Binder variants against the glutamate-rich protein GrpB

The target was the glutamate-rich protein GrpB from Bacillales.

Target sequence: MEEVTVSDYNRDWMLDFKHEKEKLIFTLKDVIQGIEHIGSTAVPGLSAKPLIDMMIGVSDIEGVTETHKELLAAIGYEYVYHSHFPERRFFRKGLWRAGTHHLHIYKYESDHWHSNLLFRNYLINHREVASEYNDLKLELEERFKTDRVKYTEAKGPFIESTIRKAKLEIERNPENIIFKKRRIEYE

Starting minibinder sequence: SRLRRLLRYLQRVASQLPPPEGGKASPWSQYDSDDDADEPPEQALRQLIKQMKRAVAAYEAARRAGAPDVDELEALAQAFGEAALEVVDEIRQ

Predicted starting complex, target first:
């Protein structure tokens, strides 16, 4: 039975994303509107499972064809069907229960696209909240060491609350738009 | 070849399963995802078989061409086959 393992932040995660981004842009050049590093590995200093979450925005989700799925498979991204989530196309690089990268495809600037950015950016901009998430994940790792379903479920309330707080912050300060299209980051 | 025999075995096992149902996506997991929490093992098996088939074909092509990555492709195909066997074991539980 595979164990839940949370790692200290690894600066190589951003470099890993950068290498995958170049391959993904080349592969999906006809449909891609944006690509972002998301999730915990996109937040400097935050402990996470070493699983790189990425999202791509497209104009129309139905424009992600079987040809695109074949091209993604050629670079290691296998399509995973989720019947209850028609607004997303989801791909895994790596083995079942041992994925190294997850690719989420949404309609560009949809609610899902924006909520991913809100979650990531709120944690980047609110160090105390990121520290709380860090502590929660370490606690959940201990409690649910061999129960990945319960580990995932137990993170839900924090993620929901964080996104809600981020939305409220935007409403109070609309000039502070954290949705703005992100250019390729240079460090 | 050993990889082709394993692939045929896995394909036979998968042919005996009901049609795959799509996995459920947790509404909150999309924002900081975890691996495989909501993918049914029957769907995972079919996907691993596709990955293995692709890797075996690539390995065989690399072997015929004398390509430098032949050992890496063989290891990849074997890794997919071994992962698929673990899924078969889980289905049988």
């Amino acid at each position: 039975m595979e164990e839940v393992t949370v790692s200290d932040y690894n600066r190589d995660w951003m470099l890993d994303f950068k290498h995958e981004k170049e391959k993904l842009i080349f592969t999906l050049k006809d449909v891609i509107q944006g690509i972002e590093h998301i999730g915990s590995t996109a937040v400097p200093g935050l402990s996470a499972k070493p699983l790189i979450d990425m999202m791509i925005g497209v104009s129309d989700i139905e424009g992600v064809t079987e040809t695109h799925k074949e091209l993604l498979a050629a670079i290691g991204y296998e399509y995973v069907y989720h019947s209850h989530f028609p607004e997303r196309r989801f791909f895994r690089k790596g083995l079942w229960r041992a994925g190294t990268h997850h690719l989420h495809i949404y309609k560009y600037e949809s609610d899902h696209w924006h909520s991913n950015l809100l979650f990531r950016n709120y944690l980047i901009n609110h160090r105390e909240v990121a520290s709380e998430y860090n502590d929660l994940k370490l606690e959940l790792e201990e409690r649910f060491k061999t129960d990945r379903v319960k580990y995932t479920e137990a993170k839900g309330p924090f993620i929901e609350s964080t996104i809600r707080k981020a939305k409220l912050e935007i409403e109070r300060n609309p000039e502070n738009i954290i949705f703005k299209k992100r250019r390729i980051e240079y460090e | 070849s050993r990889l082709r025999r394993l692939l045929r075995y896995l394909q036979r096992v998968a042919s005996q399963l009901p049609p795959p149902e799509g996995g459920k996506a947790s509404p909150w997991s999309q924002y900081d995802s975890d691996d495989d929490a909501d993918e049914p093992p029957e769907q995972a098996l079919r996907q691993l078989i596709k990955q293995m088939k692709r890797a075996v074909a690539a390995y065989e092509a690399a072997r015929r061409a004398g390509a430098p990555d032949v050992d890496e492709l063989e290891a990849l195909a074997q890794a997919f086959g071994e992962a698929a066997l673990e899924v078969v074991d889980e289905i049988r539980q």

All structures and shifts in binding described here were computed, not measured.

The first mutant carried D32N, and here the change lowered predicted binding. In a binder loop, D32 had formed salt bridges with target K137 and K155 and hydrogen bonds with target S40 and Y133. The asparagine merely rested against K155. Since the two side chains are similar in size, the missing negative charge was the likely cause. The starting design remained the baseline.

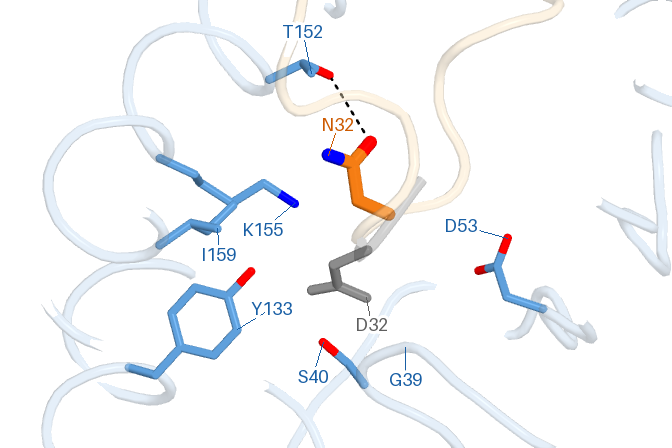
D32N, with the old side chain in gray, the new one in orange, and target residues including S40, Y133 and K155 in blue. These views use one predicted model apiece and draw its polar contacts as dashes; some don't hold up in repeat predictions, and the text doesn't count them.

What D34N did to predicted binding was leave it as it was. This loop position gave up salt bridges with target K49 and K155, but the amide hydrogen-bonded to target K49, T152 and the R148 backbone. Those bonds may have made up for the charge.

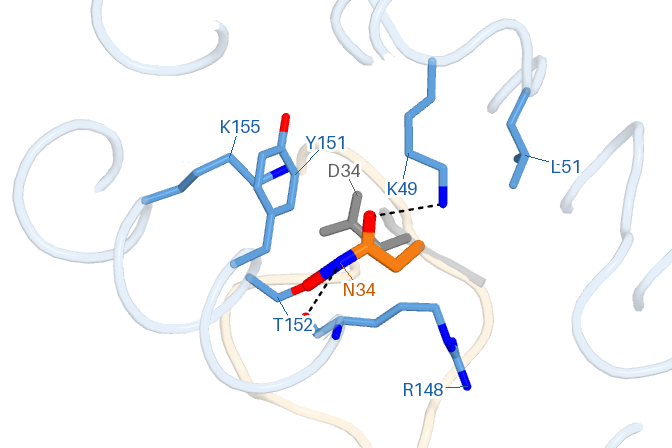
D34N among target K49, R148, T152 and K155.

Bearing R54H, the binder was predicted to bind with much the same strength. In helix 3, the arginine's salt bridge to target E78 became a histidine hydrogen bond, with added packing on target A73, apparently an even exchange.

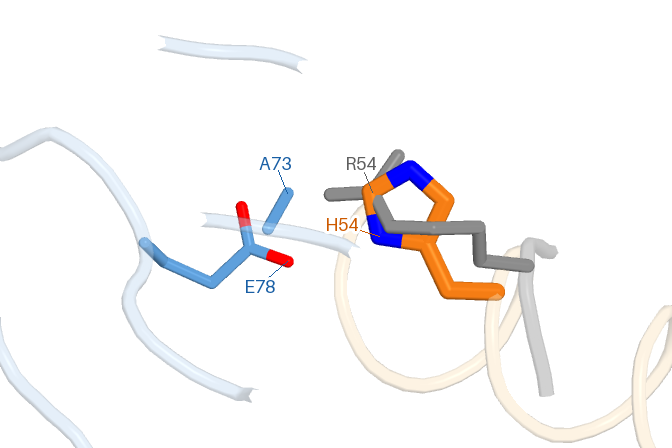
R54H beside target A73 and E78.

With D36E made, recognition of the target was expected to continue unaltered. The loop aspartate had paired with target R92, touched W96 and R97, and bonded to the R97 backbone. The longer glutamate kept only the packing on R97. A new salt bridge between binder D35 and target R148 may have helped offset the loss.

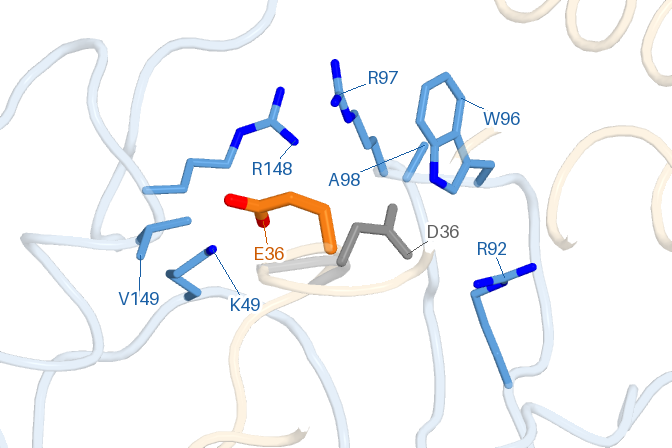
D36E near target R92, W96, R97 and R148.

Where D32E was made, modelled affinity was preserved. Glutamate lost contact with target G39, F119 and K155, but kept the hydrogen bonds to S40 and Y133 and the salt bridge to K137. Set beside D32N, this suggested that charge mattered more than exact length.

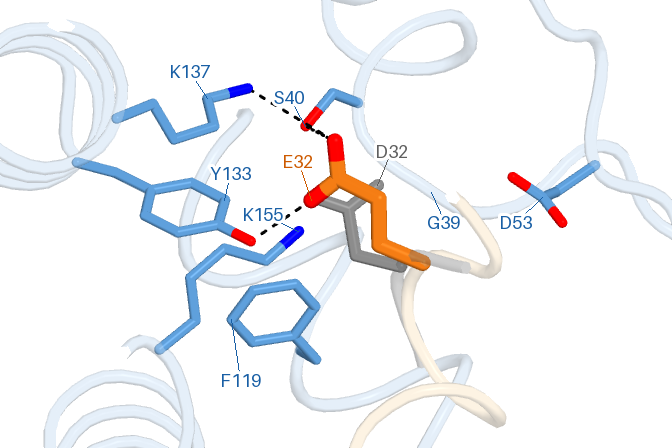
D32E among target S40, Y133, K137 and K155.

The mutant combining S29Q and A83N was predicted to be affinity-enhancing. In helix 2, Q29 packed against target T152, which serine had only grazed. In helix 4, A83 had scarcely reached target L95, whereas N83 lay against L95 and W96 and hydrogen-bonded to the W96 backbone. The extra reach at either site could have helped, but neither change was tested alone. Both entered the baseline.

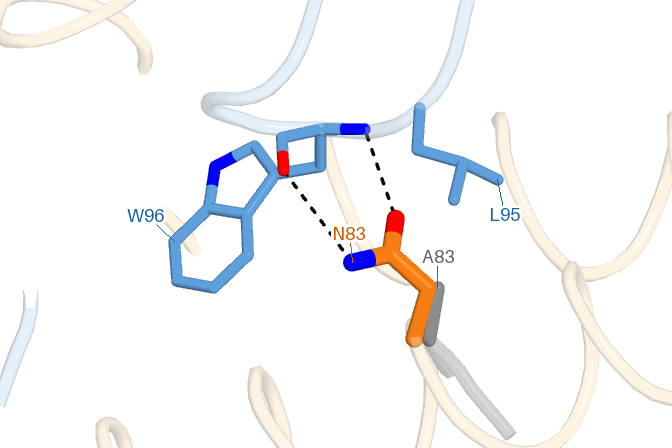
A83N beside target L95 and W96.

Next came D35P, which lowered computed binding. The loop aspartate had formed a salt bridge with target K49 and leaned on R97. Proline instead met a different patch, target H82, R88, F90 and H104, while binder W28 lost its packing on target I159 and E160. Proline restricts the backbone, and it may have forced a less suitable arrangement on the loop.

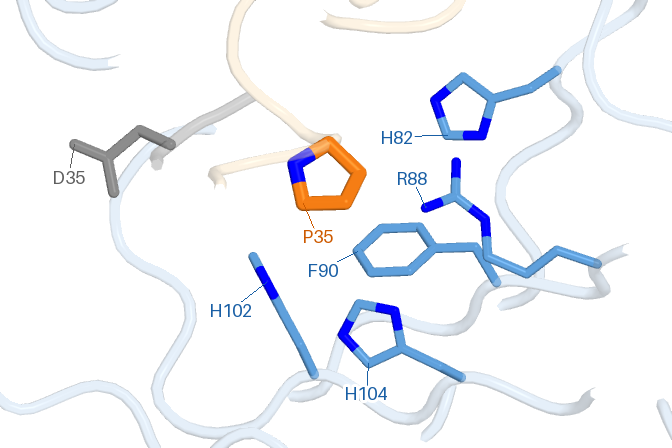
D35P, with the old binder overlaid on the new pose, near target H82, R88, F90 and H104.

What R46F and Q78R together did to modelled binding was leave it about level. These positions, in binder helices 3 and 4, made no lasting contact with the target before or after, so the new ring and charge had no evident partner.

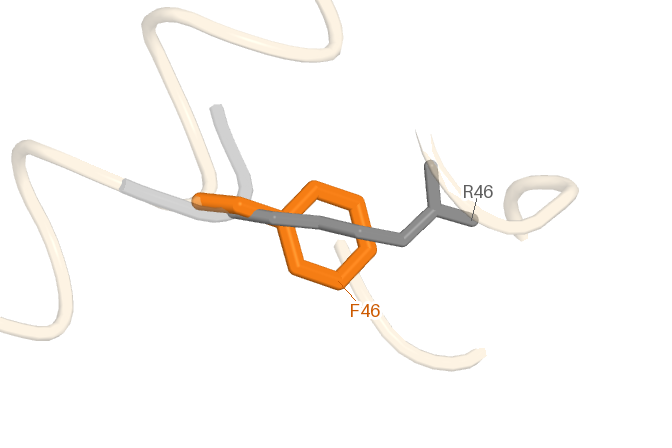
R46F, with no target residue near enough to draw.

Bearing E90R, the binder held the target with unchanged predicted strength. The change in helix 4 removed packing on target W96 and replaced a salt bridge to target R97 with neighboring positive charges. That would ordinarily be unfavorable, but new contacts from binder L48 to target W96 and from binder Q51 to the target G94 backbone may have compensated.

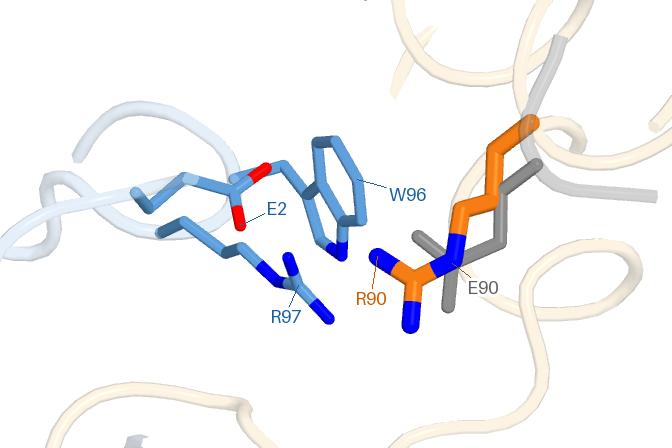
E90R near target W96 and R97.

With R46K in place, recognition was expected to stay as it was. Lysine kept the positive charge in helix 3 and, like arginine and phenylalanine before it, found no consistent partner on the target.

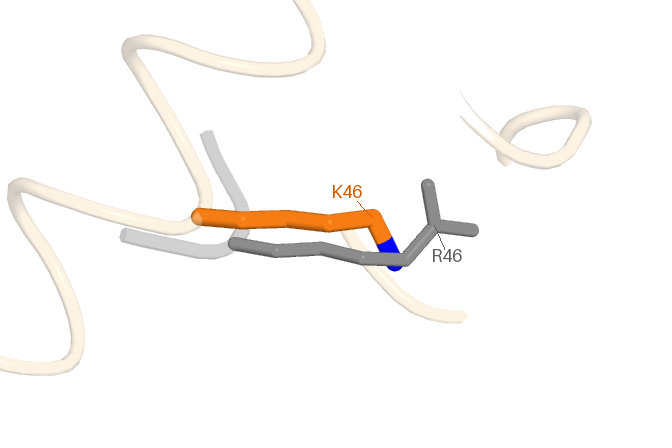
R46K, with no target residue close enough to show.

Where A25F was made, computed affinity held steady. The loop alanine already touched target F85, and the ring added contact with target H84. Meanwhile binder D35 lost its salt bridge to target K49, and binder Q43 its packing on target Y81, which perhaps cancelled any benefit.

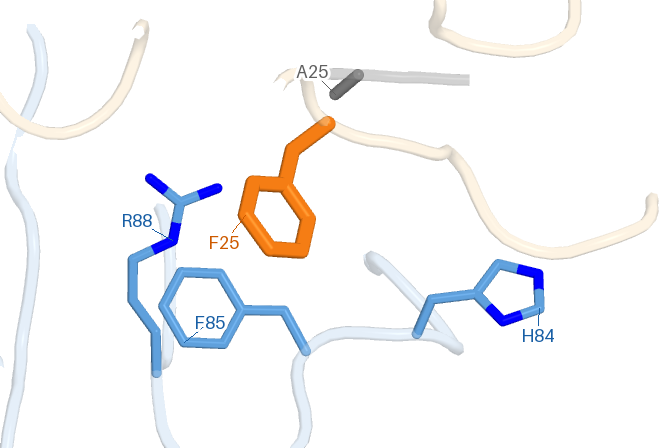
A25F beside target H84, F85 and R88.

Mutant A79F was predicted to be affinity-lowering. In helix 4, phenylalanine pressed against target L95, which alanine had only brushed. Binder E39 and P41 gained contact with target W96, but nearby binder N83 lost both its packing and its hydrogen bond there, and binder D35 parted from target K49. The bulky ring plausibly disturbed how the helix met this target loop.

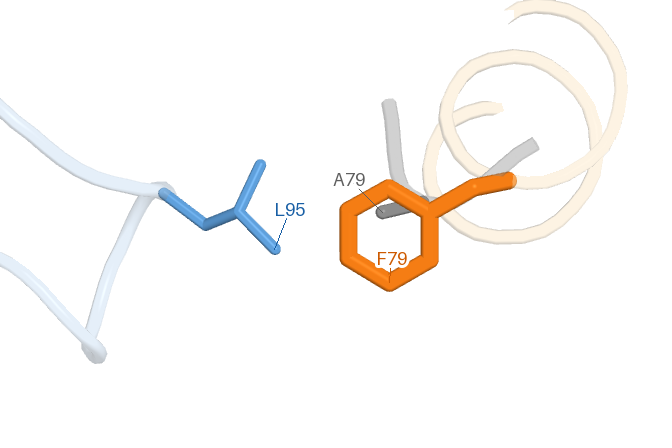
A79F beside target L95.

The next change was V87A, and here predicted binding rose. Both side chains packed against target W96 from helix 4. With alanine, binder P41 gained contact with that tryptophan while binder E90 lost it. A smaller side chain may have let the ring settle better between helices 3 and 4, although the contacts alone did not establish this. V87A joined S29Q and A83N in the baseline.

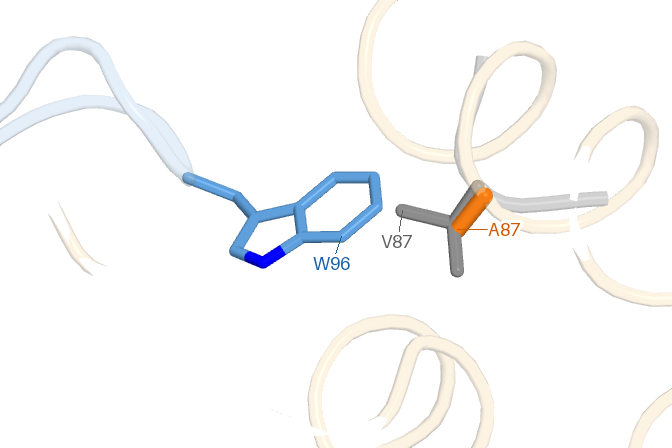
V87A beside target W96.

What Q47I did to modelled binding was strengthen it. In helix 3, glutamine had hydrogen-bonded to the backbone of target Y79 and touched V80. Isoleucine gave up that bond and packed against both target E78 and V80, while binder D36 gained a hydrogen bond to target H102. A branched nonpolar side chain probably suited the valine and the carbon portion of the glutamate. Q47I was carried forward.

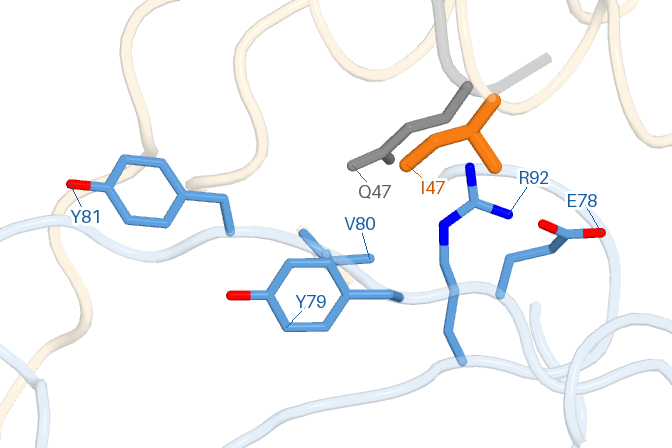
Q47I among target E78, Y79 and V80.

Bearing D35G, the binder was computed to bind about as strongly as the baseline. Salt bridges to target K49 and R148 gave way to a hydrogen bond from the glycine backbone to R148. Binder D32 and D34 both gained salt bridges with target K137, possibly in compensation. Because the aspartate could be spared, the earlier D35P result seemed to reflect proline's shape more than lost charge.

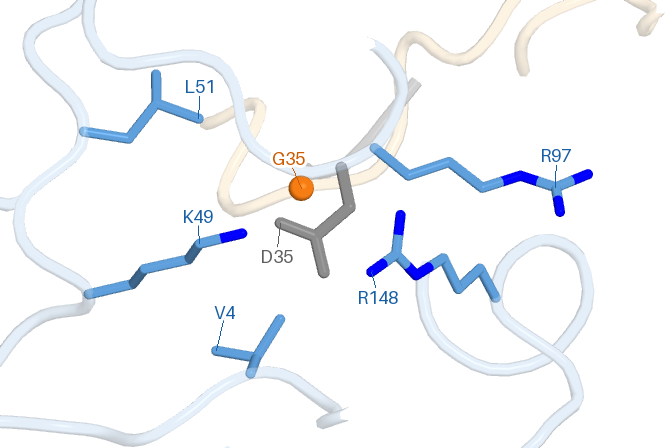
D35G near target K49, R97 and R148.

With D32E made again, now on the updated baseline, recognition was expected to continue unaltered. Glutamate shed the packing on target G39 and F119 but retained hydrogen bonds to S40 and Y133, and formed salt bridges with K137 and K155. Either acid appeared able to serve this lysine-lined site.

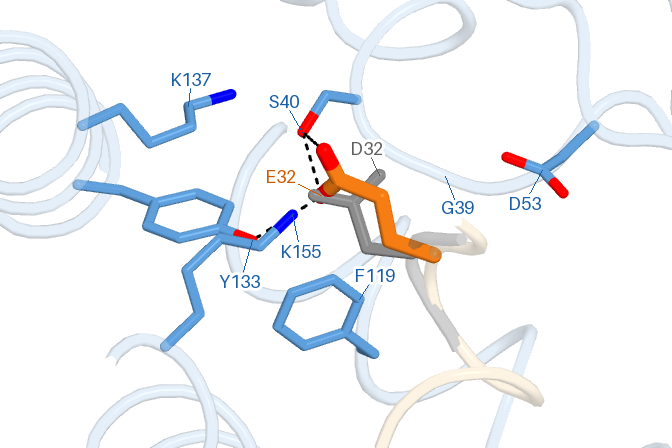
D32E with target S40, Y133, K137 and K155.

Where Y31H was made, predicted affinity was preserved. In helix 2, tyrosine had packed against target S115, N116, I159 and I163 and hydrogen-bonded to H112. Histidine kept that packing, added target F119 and bonded to S115 instead. The smaller polar ring seemed to do much the same job, even though binder D32 and D34 lost salt bridges to target K155 and K49, respectively.

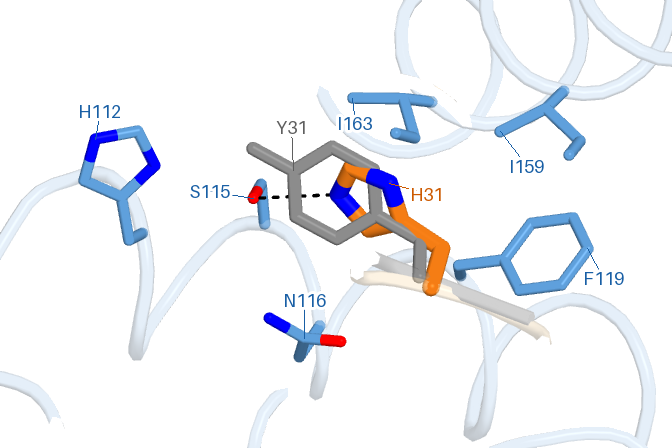
Y31H among target H112, S115, N116, F119, I159 and I163.

Mutant D38G was computed to be affinity-enhancing. The loop aspartate had hardly touched target H82, whereas the backbones of both G38 and neighboring binder A37 hydrogen-bonded to it. A37 also met target F90, and binder D36 traded its bond to target H102 for packing on R148. Glycine's flexibility probably let the loop lie closer to the target. The change was kept.

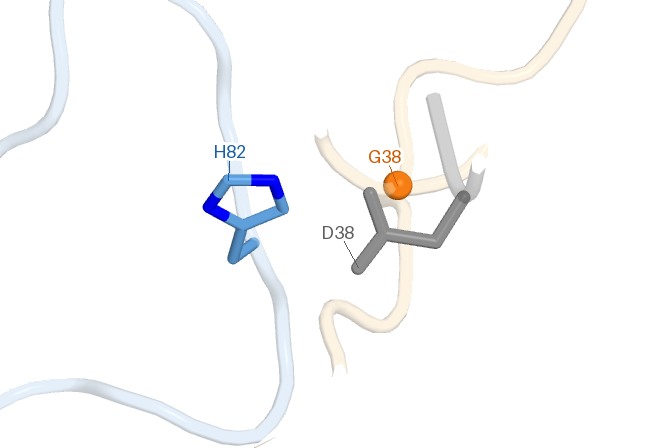
D38G beside target H82.

The best design overall carried S29Q, D38G, Q47I, A83N and V87A. It was predicted to bind far better than the start, and its interface was modelled with confidence.

Final sequence: SRLRRLLRYLQRVASQLPPPEGGKASPWQQYDSDDDAGEPPEQALRILIKQMKRAVAAYEAARRAGAPDVDELEALAQAFGENALEAVDEIRQ

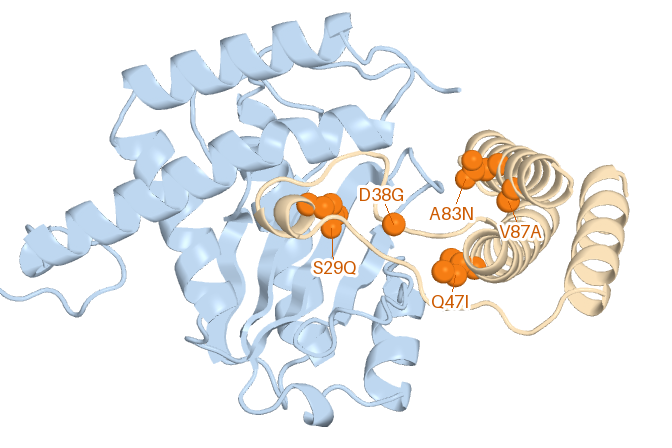
The whole final complex, with the target in pale blue, the binder in pale orange, and side chains that differ from the start as orange spheres.

Against GrpB, the predictions favored an acid at binder position 32, either aspartate or glutamate, facing target S40, Y133, K137 and K155. The binder's acids at 34, 35 and 36 each tolerated a replacement, and glycine was preferred at 38, where the backbone met target H82. Just before this loop, the rings of binder W28 and Y31 covered the surface around target I159, with histidine an acceptable alternative at 31. Binder Q30 and S33 supplied hydrogen bonds, though they, like W28, were never varied.

Along the helices, the predictions favored nonpolar isoleucine at binder position 47 against target E78 and V80, and a small alanine at 87 against target W96. Glutamine at binder 29 and asparagine at 83 were favored as a pair, while the salt bridges from 54 and 90 appeared dispensable, and changes at 46 and 78, out of steady contact with the target, offered nothing. The choices to avoid in the binder, by these predictions, were a neutral amide at 32, proline at 35 and a bulky ring at 79.